The target is a DUF4258 domain-containing protein from Archaea.

Target sequence: MLIDKIKEQILLNNYIITFHAHRRMDERGISTEDLVNLILDGSIIEDYPDSRPCPSALIAGRAGWRYCHAVVALCENHLRIITVYWPEDGEWKDNMTRRMN

Starting minibinder sequence: MTLREKLNEVGDITQEQGPPGTTLLEFVMELDPIIKMAERGVLNTALMLAKEILEDAEDYYENNKDSMSPILRALNKAIIEIAKELIEEIKAAQ

All structures and binding effects described here are computed, not measured.

What would you expect from E30L, given that Glu30 in the binder's second helix hydrogen-bonds to target Thr18 and lies against His20 and Ile82? Expect stronger binding, probably. Leucine gives up the hydrogen bond, keeps the other two contacts and reaches target Thr83. A spot beside a nonpolar isoleucine may suit an uncharged residue better. This variant becomes the parent sequence.

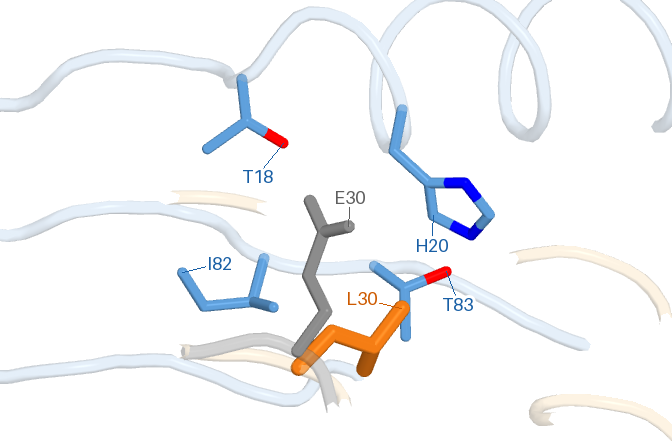
E30L, with the old side chain gray, the new one orange, and target Thr18, His20, Ile82 and Thr83 blue. Here and below, any dashes link polar atoms that lie close in one sampled model; the text goes by what most predictions agree on, which may be fewer bonds.

Ile53, in the binder's third helix, rests on target His20. How should I53R rank against the parent sequence? Below it, by prediction. Arginine keeps the contact and adds a hydrogen bond to His20, but that may not repay the cost of confining a long, charged side chain.

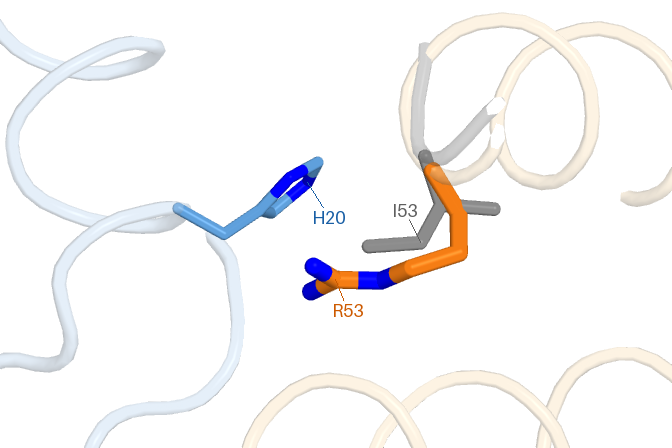
I53R beside target His20.

Binder Glu26 touches target Thr18 and forms a salt bridge with Arg80. What does E26H do to affinity? No discernible effect is predicted. Histidine still meets Thr18 and hydrogen-bonds to Arg80, apparently an adequate substitute for the charge pair. The parent sequence stays as it is.

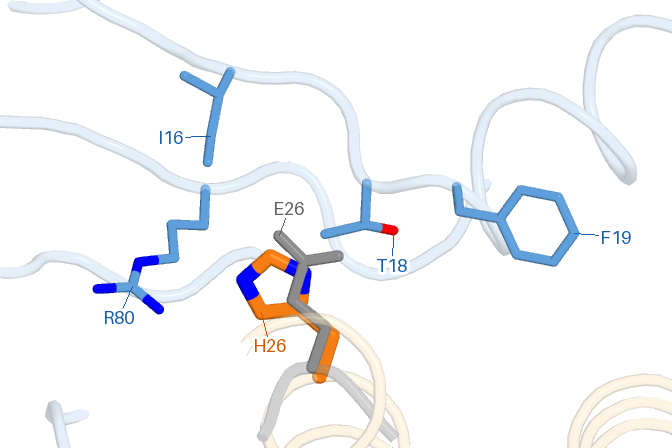
E26H with target Thr18, Phe19 and Arg80.

What would you expect if T23Y enlarged a second-helix threonine that leans on target Phe19? Expect roughly unchanged binding. Tyrosine meets the same phenylalanine, so a second aromatic ring seems to offer little here.

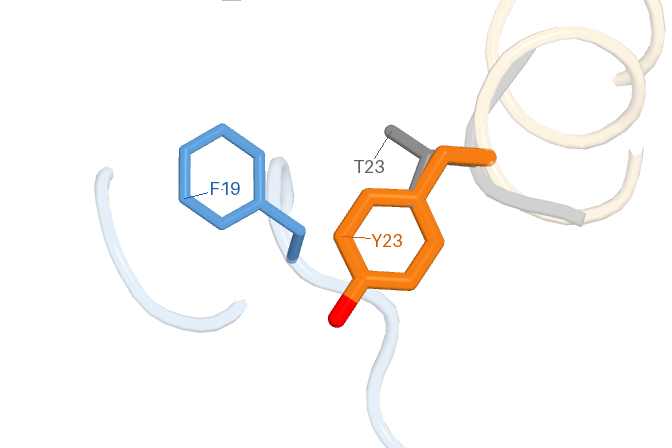
T23Y next to target Phe19.

How should T23I with R40S rank, when binder Thr23 touches target Phe19, and binder Arg40 pairs with target Glu46 and hydrogen-bonds to the Asp47 backbone? Level with the parent sequence, as modelled. Isoleucine stays on Phe19, while serine hydrogen-bonds to target Arg98. The new bonds may offset those lost, though neither mutation is tested alone.

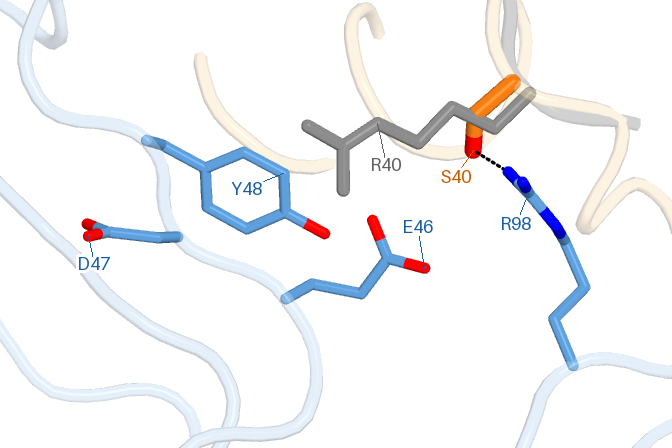
R40S among target Glu46, Asp47, Tyr48 and Arg98.

Leu43 opens the binder's third helix and hydrogen-bonds through its backbone to target Glu91. How does L43R affect affinity? Computed affinity hardly moves. Arginine makes the same bond, which needs no particular side chain, and forms no salt bridge with the glutamate.

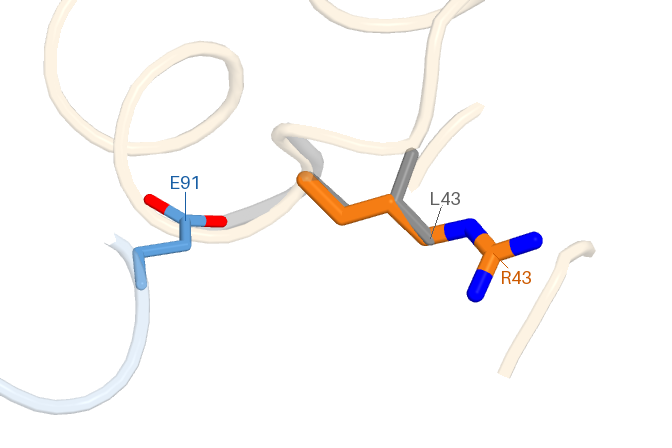
L43R beside target Glu91.

Lys36, in the binder's second helix, lies against target Tyr48. What would you expect from K36Q? Stronger binding is predicted. Glutamine keeps that contact, and elsewhere binder Asp56 gains one with target Phe19. A neutral amide may be easier to shield from water than a charge, but the contacts do not clearly explain the gain. K36Q joins the parent sequence.

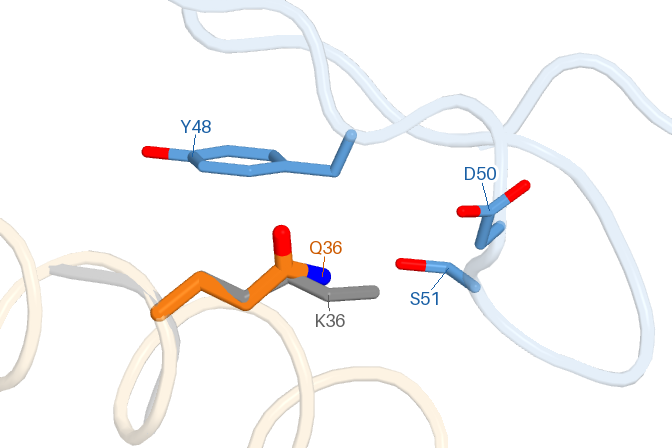
K36Q with target Tyr48, Asp50 and Ser51.

Binder Arg40 now pairs with target Glu46, bonds to the Asp47 backbone and touches Tyr48 and the similarly charged Arg98. Where should R40E rank? Below the parent sequence in predicted binding. Glutamate forms a salt bridge with Arg98 but loses the other contacts and sits near negative Glu46. Since serine is tolerated here alongside T23I, repulsion is a likelier cause than the loss of arginine alone.

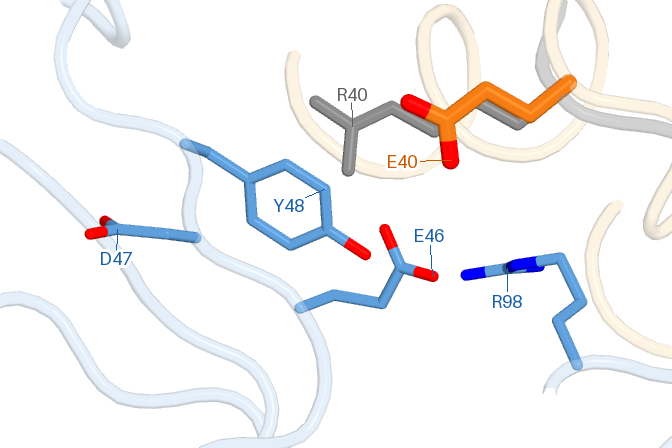
R40E among target Glu46, Asp47, Tyr48 and Arg98.

What do T23L and T45Y together do to affinity? Binder Thr23 touches target Phe19, while binder Thr45, in the third helix, rests on target Tyr85 and hydrogen-bonds to Glu91 and Trp92. Predicted affinity falls sharply. Leucine stays on Phe19. Tyrosine contacts target Tyr85, Pro87, Glu91 and Trp92 and bonds to the Glu88 backbone, but threonine's hydrogen bonds vanish, as does the one from binder Leu43 to Glu91. The bulky ring probably disrupts this network, although T45Y is not tested separately.

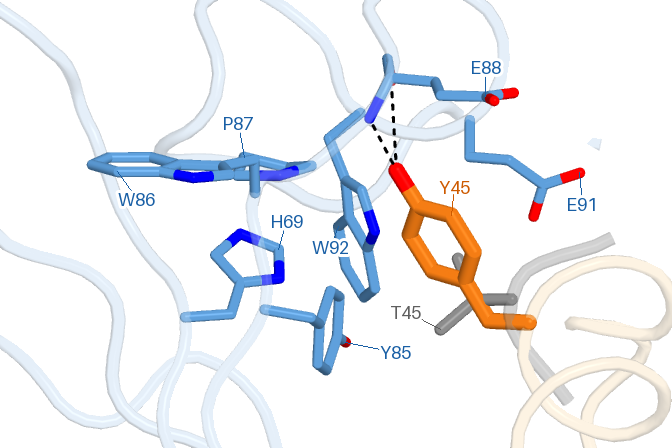
T45Y with target Tyr85, Pro87, Glu88, Glu91 and Trp92.

One helical turn along, binder Leu49 also rests on target Tyr85. What would you expect from L49Y? Expect much weaker binding. Tyrosine still meets Tyr85, but binder Ile53 loses contact with target His20. The larger, more polar side chain may fit poorly and shift the helix.

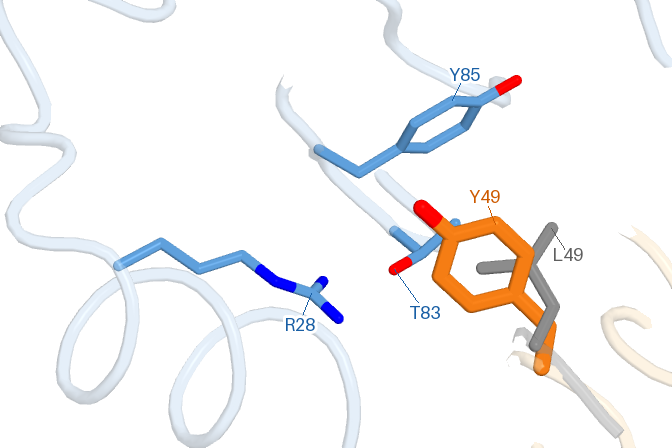
L49Y near target Arg28, Thr83 and Tyr85.

How should E26D rank, given that binder Glu26 touches target Thr18, bonds to the Phe19 backbone and pairs with Arg80? The prediction puts it level with the parent sequence. The shorter aspartate keeps Thr18 and the salt bridge but loses the backbone bond, which appears dispensable.

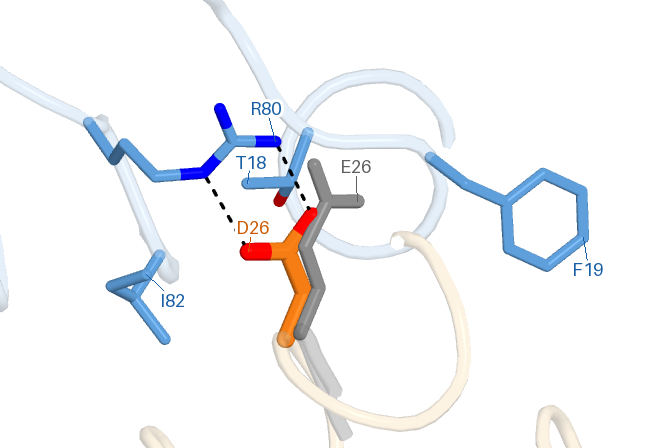
E26D with target Thr18, Phe19, Arg80 and Ile82.

Val42, in the loop between the binder's second and third helices, contacts target Glu91, Trp92 and Arg98. Does V42S alter affinity? Not discernibly, by prediction. Serine exchanges that packing for a hydrogen bond to Arg98, seemingly an even trade.

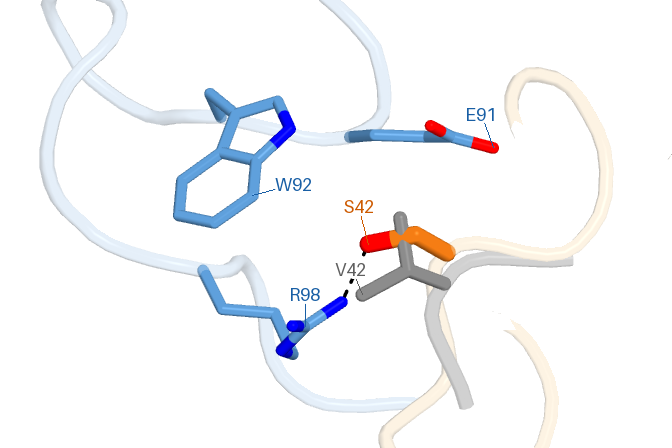
V42S beside target Glu91, Trp92 and Arg98.

What would you expect from P33V with V42K? Binder Pro33 sits in the second helix against target Tyr48 and Val71, and binder Val42 touches target Glu91, Trp92 and Arg98. Binding is predicted to strengthen. Valine keeps proline's partners, lysine keeps Glu91 and Trp92, and binder Gln36 gains a hydrogen bond to target Ser51. Removing proline may relax the helix, and lysine may suit the acidic Glu91, but the credit cannot be divided. Both mutations enter the parent sequence.

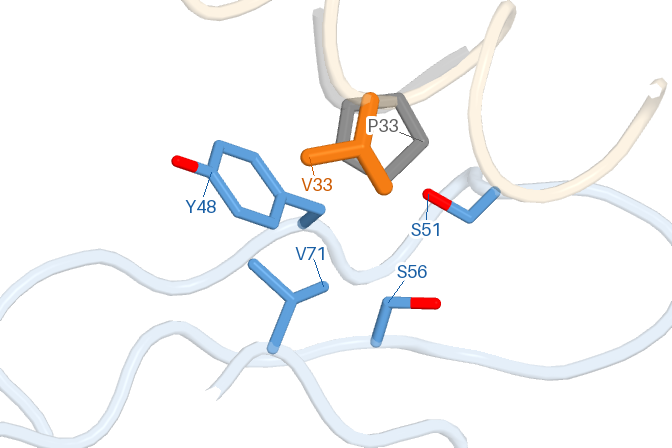
P33V with target Tyr48, Ser51, Ser56 and Val71.

Binder Leu30 contacts target His20, Ile82 and Thr83, and binder Ile53 meets the same histidine. How should L30N with I53Q rank? About level with the parent sequence, as computed. Asparagine hydrogen-bonds to His20 and keeps Ile82, while glutamine stays against His20. Neutral polar residues thus seem acceptable, at least together, suggesting that charge is the drawback of glutamate at 30 and arginine at 53.

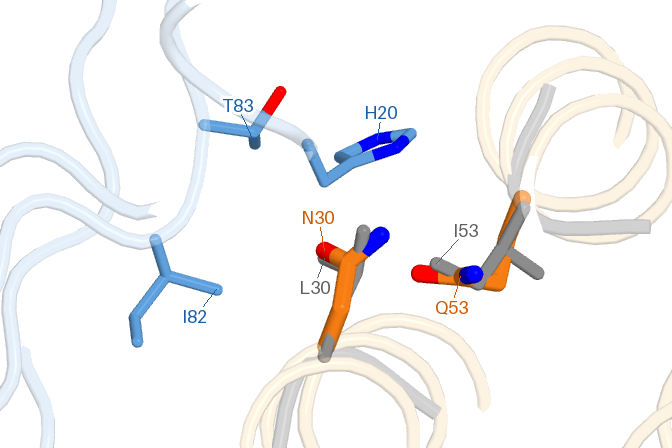
L30N and I53Q around target His20, Ile82 and Thr83.

Binder Thr23 and Phe27 both lean on target Phe19. What happens to affinity with T23M and F27L? The modelled affinity is about the same. Methionine keeps Phe19, whereas leucine leaves it and only grazes target His20. Binder Glu55 gains salt bridges to target Arg23 and Arg24, perhaps compensating.

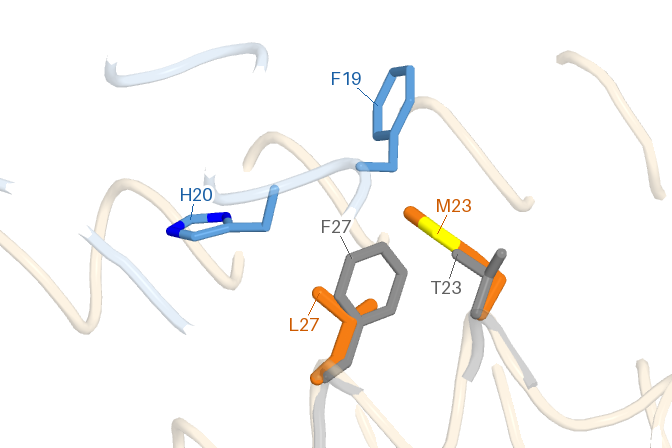
T23M and F27L near target Phe19 and His20.

What would you expect from N44H, when binder Asn44 touches target Glu88 and Glu91 and bonds to the latter through its backbone? Expect little change in binding. Histidine retains only the backbone bond, so the asparagine's other contacts probably contribute little.

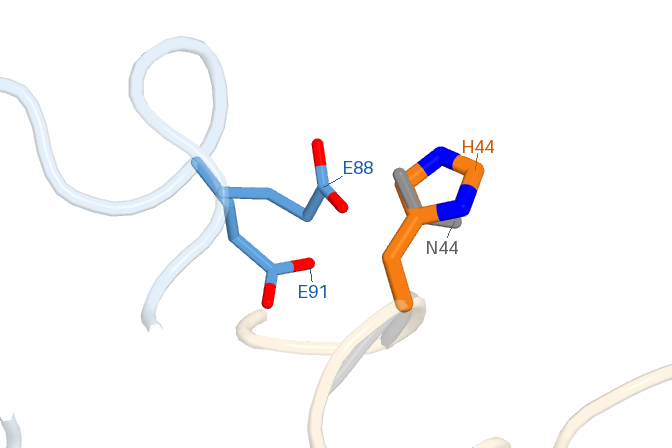
N44H beside target Glu88 and Glu91.

Glu52, in the binder's third helix, lies against target Arg24 and pairs with Arg28. Where should E52D rank? Alongside the parent sequence in predicted binding. Aspartate forms salt bridges with both arginines, and binder Glu55 adds one to Arg24. Extra charge pairs may earn little where water competes for them.

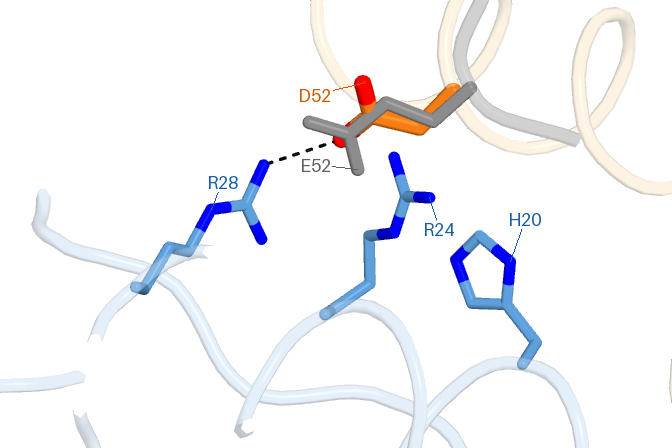
E52D with target His20, Arg24 and Arg28.

The best variant overall carries E30L, P33V, K36Q and V42K. Its predicted binding ranks far above that of the starting sequence, and its interface is modelled with confidence.

Final sequence: MTLREKLNEVGDITQEQGPPGTTLLEFVMLLDVIIQMAERGKLNTALMLAKEILEDAEDYYENNKDSMSPILRALNKAIIEIAKELIEEIKAAQ

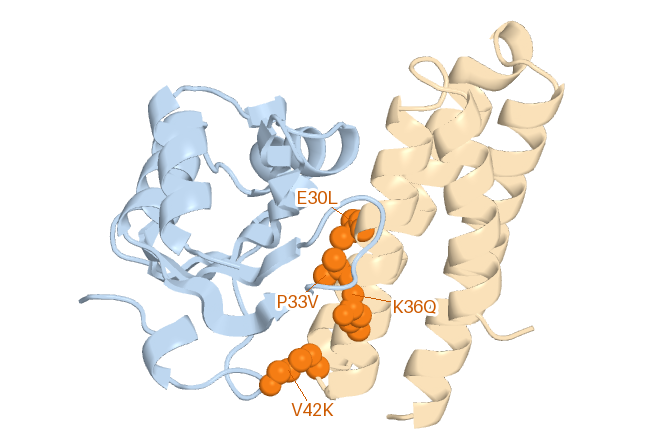
The final complex, with the target pale blue, the binder pale orange and side chains that differ from the start as orange spheres.

Against this target, the predictions favor an uncharged center built from the binder's second and third helices. Binder Leu30 and Ile53 flank target His20, Val33 and Gln36 meet target Tyr48, and Leu49 rests on target Thr83 and Tyr85. They also favor keeping the small, hydrogen-bonding Thr45, which works with the neighboring binder backbone and Lys42 to hold target Glu91 and Trp92.

Around that center, the favored design matches charges: acidic binder residues at 12, 26, 52, 56 and 59 face target arginines, and binder Arg40 faces target Glu46. Binder positions 23, 26, 43 and 44 appear tolerant, and 52 accepts either acid. The predictions argue against charged residues at 30 and 53, an acid at 40, and tyrosine at 49 or, probably, 45.